# Fitting a helical minibinder to a UspA domain

An arginine on a loop offers a long, positively charged side chain at a site otherwise rich in leucine and valine. The site, made of strands, helices and loops, belongs to the target, a UspA domain-containing protein from Actinomycetota. All structures and outcomes here are computational predictions, not experimental measurements.

Target sequence: MMNRIFVAVDDSSPALAAATFAIRLVLEQPAELHFVTINEPGRDSDIILRYVSSLAADAGVAASVEKCDGDHPFDALLVAAQLWKADLIIMGRSDMRRPGQPYVGSQTEHLLEFTHLPVLVVPDPEKSPQ

Starting binder, 81 residues: MEAYRELIAAVRESIRVKRELYRNGGRPSAPVLSDYFEAALDAAFRLAAAMGVDDREFLRDFIDIYREMLEDLEEVLEESR

A model of the two together, with the target as the first chain:
């Protein structure tokens, strides 16, 4: 049974799809839900977390939130998931769409390489196969 | 069943991401042999069971996922020559 679901979010469509999916999972299987975003210049972490929290609240799902700092965002997400004792990580894929930028190769790909926790990557709803 | 379809789509997307990672990183066989795939598939099985999904329906989708993984391996083998 998955009891502690950790969702990495930003203000992109795929991240919001990941949040929506996680909320639906909790409705099917009660679990603790934790939304995490990385503090980055040019993004309002409070607005992001408030929005996904409101999605959960509208569905009747309780959720906690966290902001992560760090020079290495992938490592920060992994540490946060370990400290929160996540059973499952859910995230979107949009940050992987920037070929030719070595940093953006993939936050998701980096996380997948260095964790034994289950990770589910939610498809971009604008590009998902039907 | 909507959450279940989304779960299966997420498993398939996770496989696609891993394929892209290993093609870019030069270790094409490691993702299939890694316990990471087993962790993701085990999580999907446990979530499907908690949703009350019929065992035959899950098995059918599970077989399709494994066929996709085998196709990925065949594609990798052709590229590595």
């Amino acid at each position: 049974m998955m009891n502690r679901i950790f969702v990495a979010v930003d203000d992109s469509s795929p991240a919001l799809a990941a949040a929506t999916f996680a909320i639906r999972l909790v409705l099917e299987q009660p679990a603790e839900l934790h939304f995490v975003t990385i503090n980055e210049p040019g993004r309002d972490s409070d607005i992001i977390l408030r929005y996904v929290s409101s999605l959960a609240a509208d569905a009747g799902v309780a959720a906690s939130v966290e902001k992560c700092d760090g020079d290495h965002p992938f490592d920060a997400l992994l540490v946060a998931a370990q400290l929160w004792k996540a059973d499952l990580i859910i995230m979107g894929r949009s940050d992987m769409r920037r070929p030719g930028q070595p940093y953006v190769g993939s936050q998701t790909e980096h996380l997948l390489e260095f964790t034994h926790l289950p990770v589910l990557v939610v498809p971009d709803p604008e590009k998902s196969p039907q | 069943m909507e959450a279940y379809r989304e779960l299966i789509a997420a498993v398939r997307e996770s496989i696609r991401v891993k394929r892209e990672l290993y093609r870019n990183g030069g270790r094409p066989s490691a993702p299939v042999l890694s316990d990471y795939f087993e962790a993701a598939l085990d999580a999907a099985f446990r979530l499907a069971a908690a949703m009350g999904v019929d065992d035959r329906e899950f098995l059918r989708d599970f077989i399709d996922i494994y066929r996709e993984m085998l196709e990925d391996l065949e594609e990798v083998l052709e590229e590595s020559r």

The binder's first helix runs from the target's Phe21 and Arg24 past Val121 to Arg93, while its second lies against Leu112, Pro118 and Met2. Each mutant is compared with the parent sequence, the best design up to that point. Replaced residues are always the binder's, and the partners they touch are the target's.

## Arg16→Ile and Leu21→Lys

Arg16 only grazes the target's Arg93 and Pro129, and Leu21 rests on Glu109. The mutant scores below the parent sequence and is dropped. Ile16 stays marginal, while Lys21 lies against Glu109 and Glu113 without forming a salt bridge. The lysine may give up hydrophobic surface for little return.

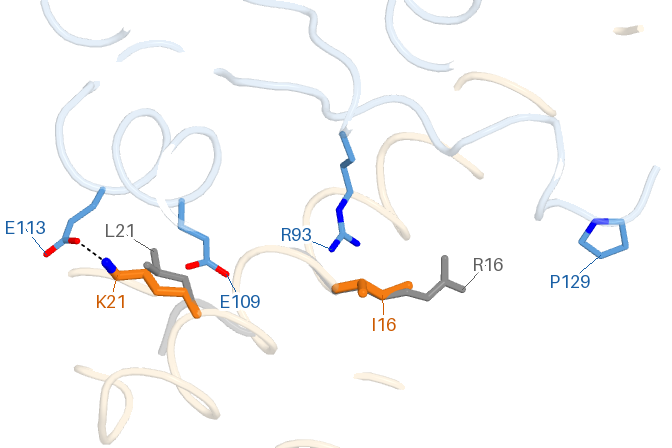
Leu21→Lys and Arg16→Ile near Arg93, Glu109 and Glu113, with old side chains gray, new ones orange and target residues blue. Each close-up shows one of several predicted models, with close polar atoms joined by dashes; the text counts only contacts that most of the models share.

## Ser14→Thr, Ala39→Leu and Ala50→Gly

Ser14 hydrogen-bonds to the backbone of Val121, Ala39 touches Pro118, and Ala50 touches Gln29. Computed binding goes up, making this the parent sequence. Thr14 keeps the hydrogen bond, Leu39 covers His116 as well as Pro118, and Gly50 makes little contact. Added nonpolar surface around an intact hydrogen bond is a plausible cause.

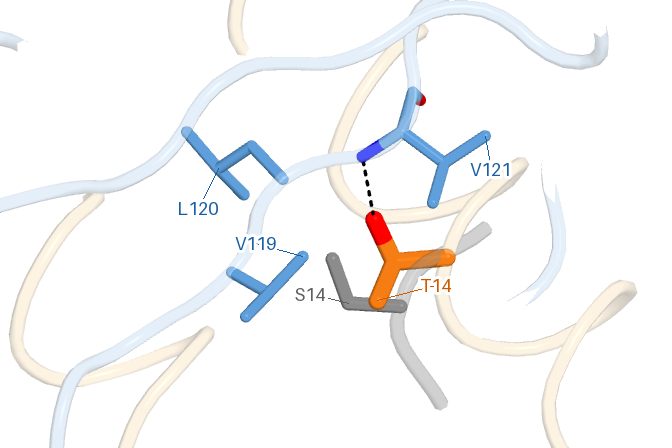
Ser14→Thr beside the target's Val119, Leu120 and Val121.

## Glu13→Gln, Leu39→Ala and Leu47→Pro

Glu13 forms a salt bridge with Arg93, Leu39 covers His116 and Pro118, and Leu47 meets Met2 and Leu25. This combination scores far below the parent sequence. Neutral Gln13 loses Arg93, and Ala39 loses His116. Pro47 keeps its partners, but proline lacks the amide hydrogen a helix needs, so all three replacements are suspect.

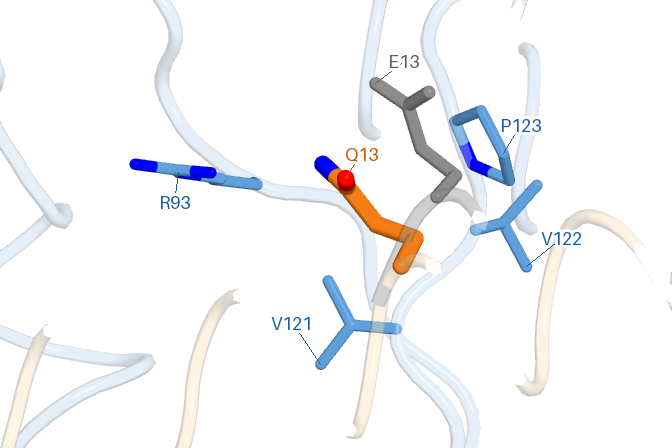
Glu13→Gln with the target's Arg93, Val121 and Pro123.

## Asn24→Arg, Val32→Lys and Arg46→Glu

Asn24 has no stable partner, Val32 brushes Glu113, and Arg46 leans on Met2. The mutant scores above the parent sequence and takes its place. The binder's new Arg24 pairs with Glu109, and Glu46 adds a hydrogen bond to the backbone of Met1, while Lys32 remains peripheral. Either new polar link could account for the gain.

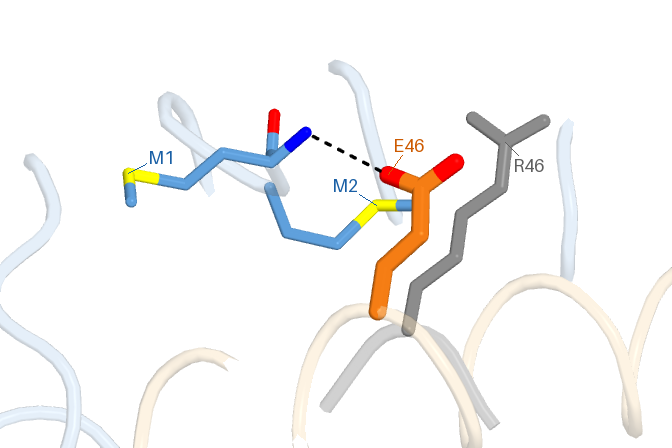
Arg46→Glu next to the target's Met1 and Met2.

## Ala9→Leu, Val11→Ala, Glu13→Ser and Glu20→Asn

Ala9 and Val11 lie at the fringes of Pro123 and Leu120, respectively, and both glutamates pair with Arg93. Computed binding goes down sharply. The binder shifts on the target, and although Ser13 finds the backbone of Val121, neither it nor Asn20 replaces the salt bridges. The acids probably help hold the first helix in position.

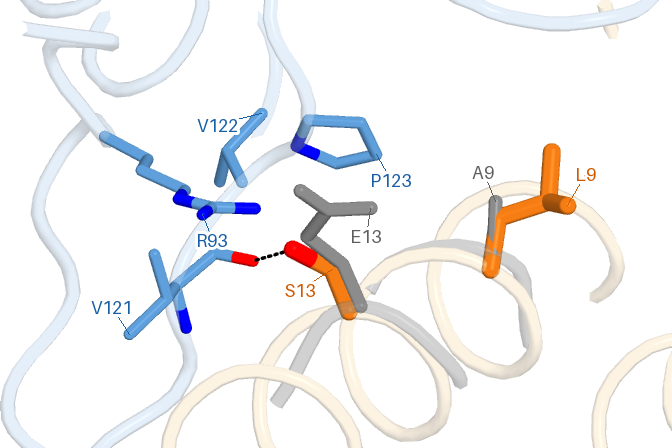
Glu13→Ser and Ala9→Leu near the target's Arg93, Val121 and Pro123.

## Ala3→Ser, Glu13→Val and Val17→Tyr

Ala3 touches the target's Arg24, Glu13 pairs with Arg93, and Val17 sits among Arg93, Val104 and Leu112. The result falls far below the parent sequence. Ser3 makes only faint contact, and Tyr17 trades Val104 for Val121. Val13 preserves the packing on Val121 and Pro123 but has no charge, which suggests that packing alone is insufficient here.

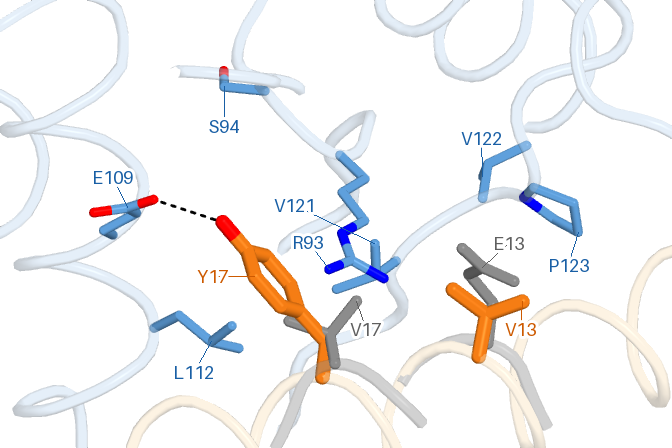
Val17→Tyr and Glu13→Val among the target's Arg93, Leu112, Val121 and Pro123.

## Glu20→Tyr, Gly50→Asn and Met51→His

Glu20 pairs with Arg93, Gly50 skims Glu28 and Gln29, and Met51 lies on Leu25 and Glu28. There is a large drop in computed binding, and the binder moves. Tyr20 settles on Pro102 and Val104, Asn50 has no lasting partner, and His51 hydrogen-bonds to Glu28. These contacts apparently cannot offset the lost salt bridge and the packing lost on Leu112 and Pro118.

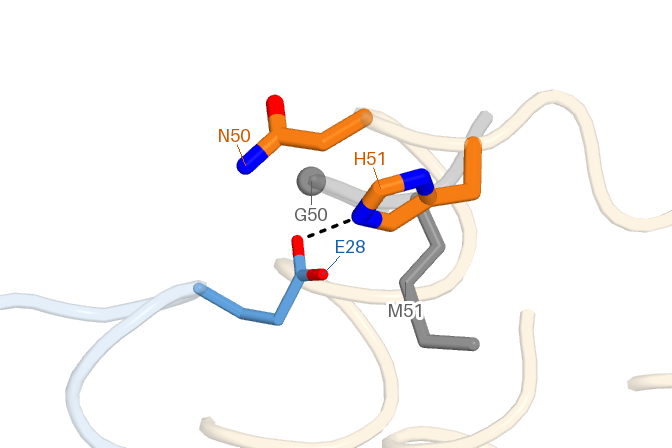
Met51→His and Gly50→Asn near the target's Glu28, with the old binder superimposed on the new pose.

## Thr14→Ser, Glu46→Arg, Gly50→Ala and Asp55→Arg

Thr14 both hydrogen-bonds to Val121 and packs against it, and Glu46 bonds to Met1. Gly50 is marginal and Asp55 has no partner. The mutant scores below the parent sequence. Ala50 regains Gln29 and Arg55 stays unengaged, but Ser14 loses the packing and Arg46 the hydrogen bond. Either loss may matter.

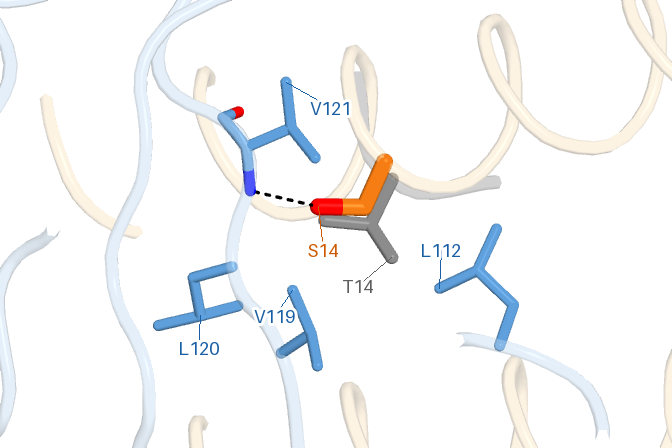
Thr14→Ser with the target's Leu112, Val119, Leu120 and Val121.

## Ala3→Leu and Pro28→Leu

Ala3 touches the target's Arg24, and Pro28, in a binder loop, has no steady contact. Computed binding is essentially unchanged, so the parent sequence stays. Leu3 spreads across the target's Phe21, Arg24, Leu25 and Glu28, while Leu28 just reaches Glu113. Losses elsewhere, including the packing of binder Met51 and the salt bridge of binder Glu2, may cancel the benefit.

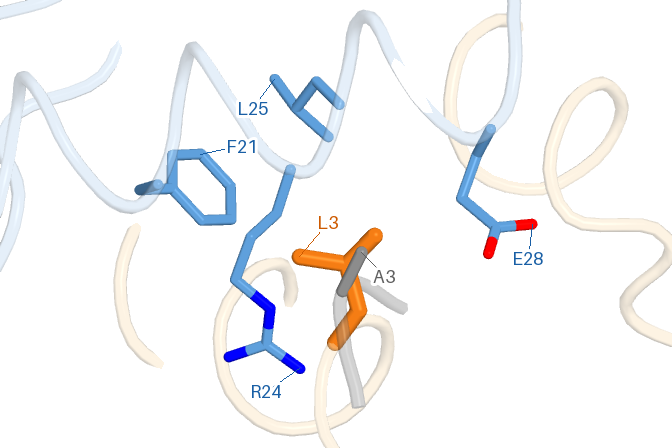
Ala3→Leu against the target's Phe21, Arg24, Leu25 and Glu28.

## Lys18→Leu and Tyr36→Met

Lys18 has no consistent partner, and Tyr36 rests on Leu112. This pair scores above the parent sequence and is carried forward. Leu18 now meets Leu112, and Met36 reaches Leu112, Thr115 and Val119. Aliphatic side chains seem to suit this largely nonpolar patch, where flexible methionine can follow contours that a rigid ring cannot.

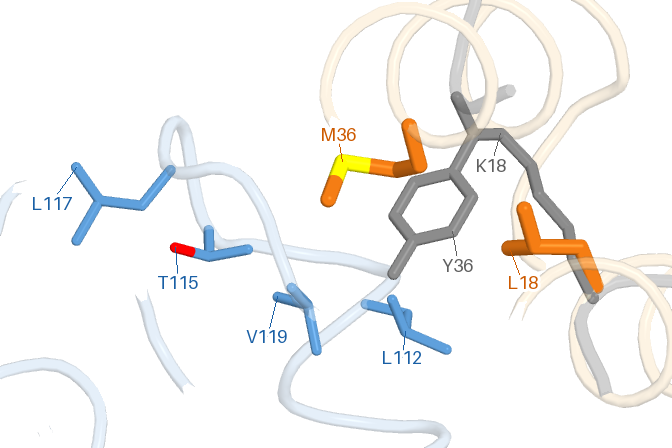
Tyr36→Met and Lys18→Leu around the target's Leu112, Thr115 and Val119.

## Glu20→Asp, Arg24→Leu, Leu39→Phe and Glu46→Ser

Glu20 pairs with Arg93, and the binder's Arg24 now only brushes Glu109. Leu39 rests on Pro118, and Glu46 on Met1 and Met2. Computed binding goes down. Asp20 retains the salt bridge, Leu24 finds Pro102, and Phe39 adds His116, but Ser46 scarcely reaches the methionines. That retreat may contribute, though the four effects cannot be separated.

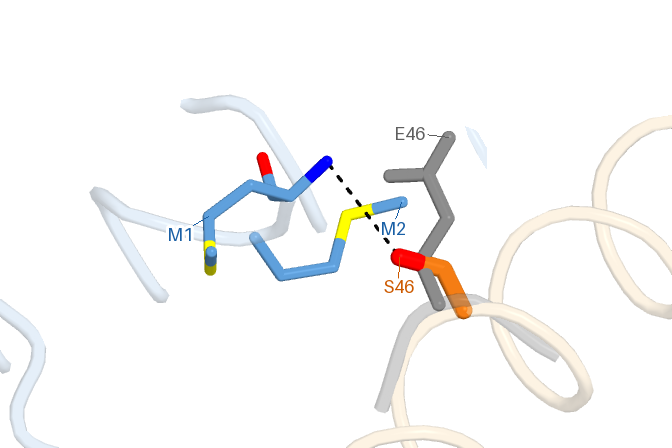
Glu46→Ser beside the target's Met1 and Met2.

## Ala3→Leu, Asp35→Glu, Phe45→Val and Met51→Ile

Ala3 touches the target's Arg24, and Met51 lies on Leu25 and Glu28. Neither Asp35 nor Phe45 holds a contact. The mutant scores above the parent sequence and succeeds it. Leu3 again covers the target helix from Phe21 to Glu28, Ile51 draws back, and Val45 remains unengaged. The longer Glu35 hydrogen-bonds to His116. Since Leu3 brought no net gain earlier, this bond or the altered surroundings may make the difference.

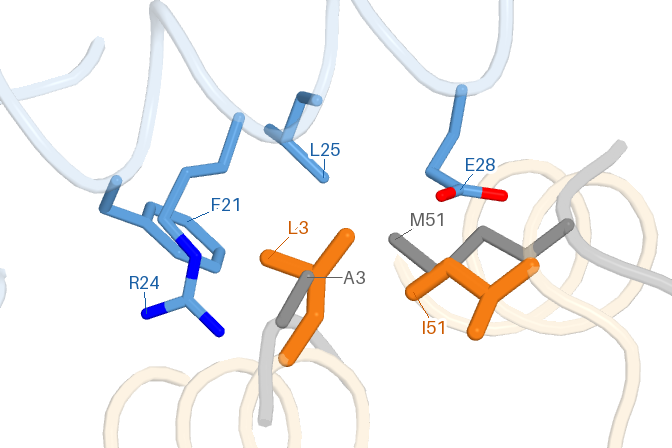
Ala3→Leu and Met51→Ile by the target's Phe21, Arg24, Leu25 and Glu28.

## Arg16→Tyr, Arg27→Phe and Ala43→Leu

Arg16 grazes Arg93, Arg27 forms a salt bridge with Glu113, and Ala43 sits on Pro118. Together the replacements score below the parent sequence. Tyr16 meets Arg93 and Pro102, Phe27 meets Leu112, and Leu43 extends to Met2, Leu88 and Leu120. The salt bridges from binder positions 20 and 27 disappear, however, and probably outweigh the extra packing.

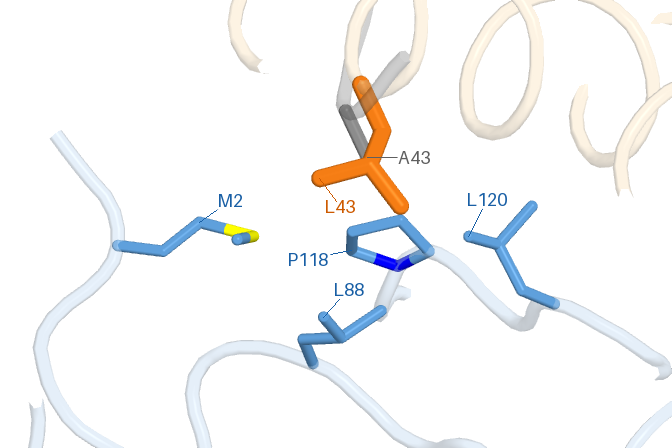
Ala43→Leu among the target's Met2, Leu88, Pro118 and Leu120.

## Leu21→Ile, Met36→Arg, Glu46→Arg and Gly50→Ala

Leu21 touches Glu109 and Leu112, Met36 covers Thr115 and Val119, Glu46 bonds to Met1, and Gly50 is marginal. Computed binding goes down. Ile21 keeps the same partners and Ala50 meets Gln29, while Arg46 loses the hydrogen bond. Arg36 exchanges packing for hydrogen bonds to the backbone of Leu112 and Thr115, which may not repay the cost of stripping water from its charge.

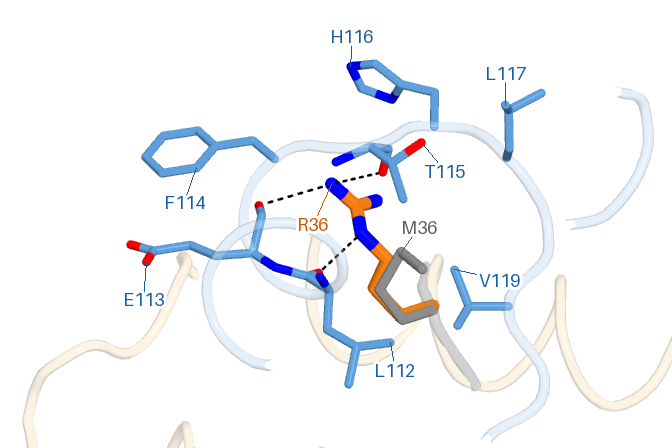
Met36→Arg near the target's Leu112, Thr115 and Val119.

## Glu13→Asp and Ile51→Val

Glu13 pairs with Arg93 and packs on Val121 and Pro123, whereas Ile51 lightly touches Leu25 and Glu28. The shorter side chains score below the parent sequence. Val51 is similarly marginal, and Asp13 keeps the salt bridge but no longer reaches Val121. Length therefore appears to matter at position 13, as well as charge.

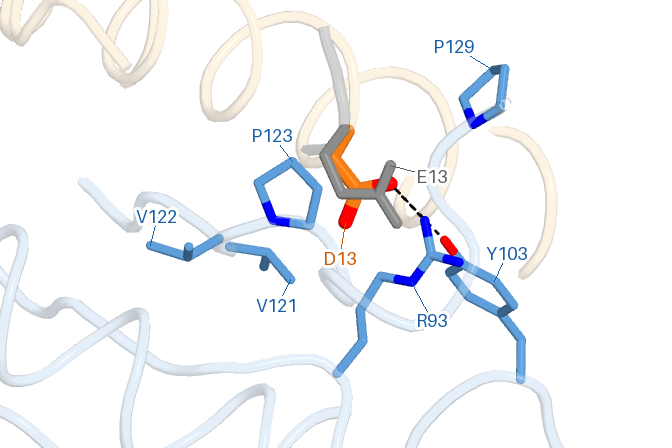
Glu13→Asp with the target's Arg93, Val121 and Pro123.

## Arg16→Gln and Ala40→Met

Arg16 is at the edge of Arg93, and Ala40 at the edge of Val119 and Leu120. Computed binding goes down. Gln16 stays peripheral and Met40 packs on Leu120, so the contacts do not explain the decline.

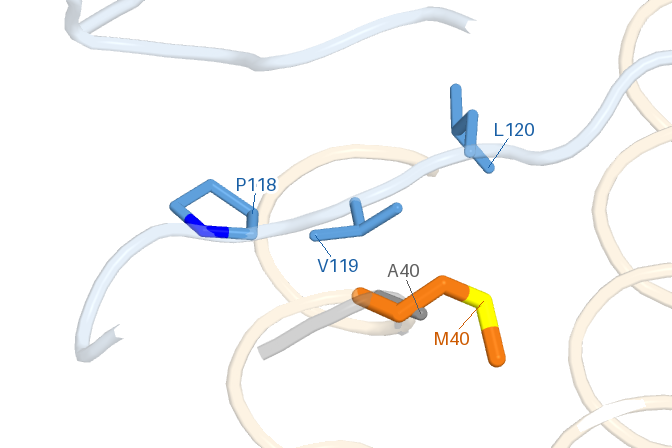
Ala40→Met beside the target's Pro118, Val119 and Leu120.

## Leu3→Asp and Arg16→Ser

Leu3 covers the target's Phe21, Arg24, Leu25 and Glu28, and Arg16 grazes Arg93. The mutant scores below the parent sequence. Ser16 remains marginal, while Asp3 keeps only the target's Arg24 and brings its negative charge close to Glu28. Lost hydrophobic cover and repulsion are both likely costs.

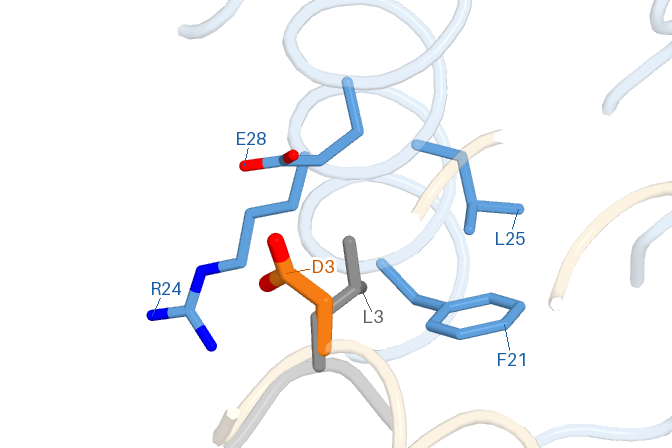
Leu3→Asp against the target's Phe21, Arg24, Leu25 and Glu28.

## What the target asks of a binder

The best design is the mutant that introduced Ala3→Leu, Asp35→Glu, Phe45→Val and Met51→Ile. It inherits Thr14, Leu18, Arg24, Lys32, Met36, Leu39, Glu46 and Gly50 from earlier parent sequences. It scores far above the starting binder, and its interface is predicted with confidence.

Final binder: MELYRELIAAVRETIRVLRELYRRGGRPSAPKLSEMFELALDAAVELAAGIGVDDREFLRDFIDIYREMLEDLEEVLEESR

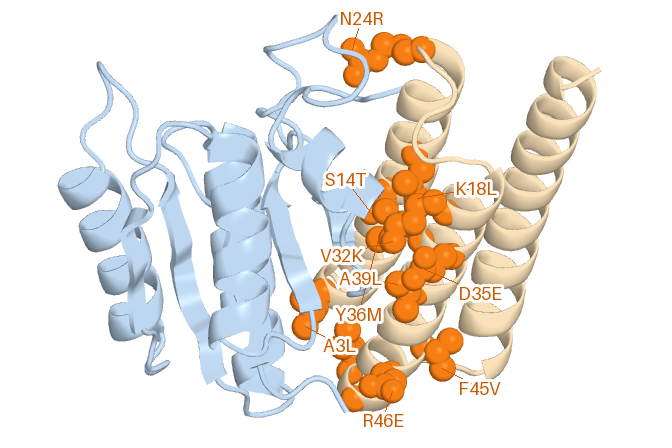
The final complex, with the target pale blue, the binder pale orange and side chains that differ from the start as orange spheres.

Every mutant combines replacements, so the preferences of single positions are inferences. The predictions favor glutamates at binder positions 13 and 20, facing the target's Arg93, and a threonine at 14 that hydrogen-bonds to the backbone of Val121. Around these, they favor aliphatic side chains on the binder: Leu18 and Leu21 on Leu112, Met36 on Val119, Leu39 on Pro118, Leu47 on Met2, and Leu3 and Leu7 on Phe21.

At the rim, the favored design uses long polar side chains. Its Arg24 and Arg27 pair with the target's Glu109 and Glu113, its Glu35 and Glu46 hydrogen-bond to His116 and Met1, and its Glu2 and Glu6 pair with the target's Arg24.

Above all, the predictions argue against removing an acid that faces Arg93, a feature of every large decline. They also disfavor shortening those acids, putting charge at binder positions 3 or 36, placing proline within the second helix, and trading salt bridges for bulk. Every mutant that replaces the binder's Arg16 also scores lower, although its slight contact with the target does not reveal why.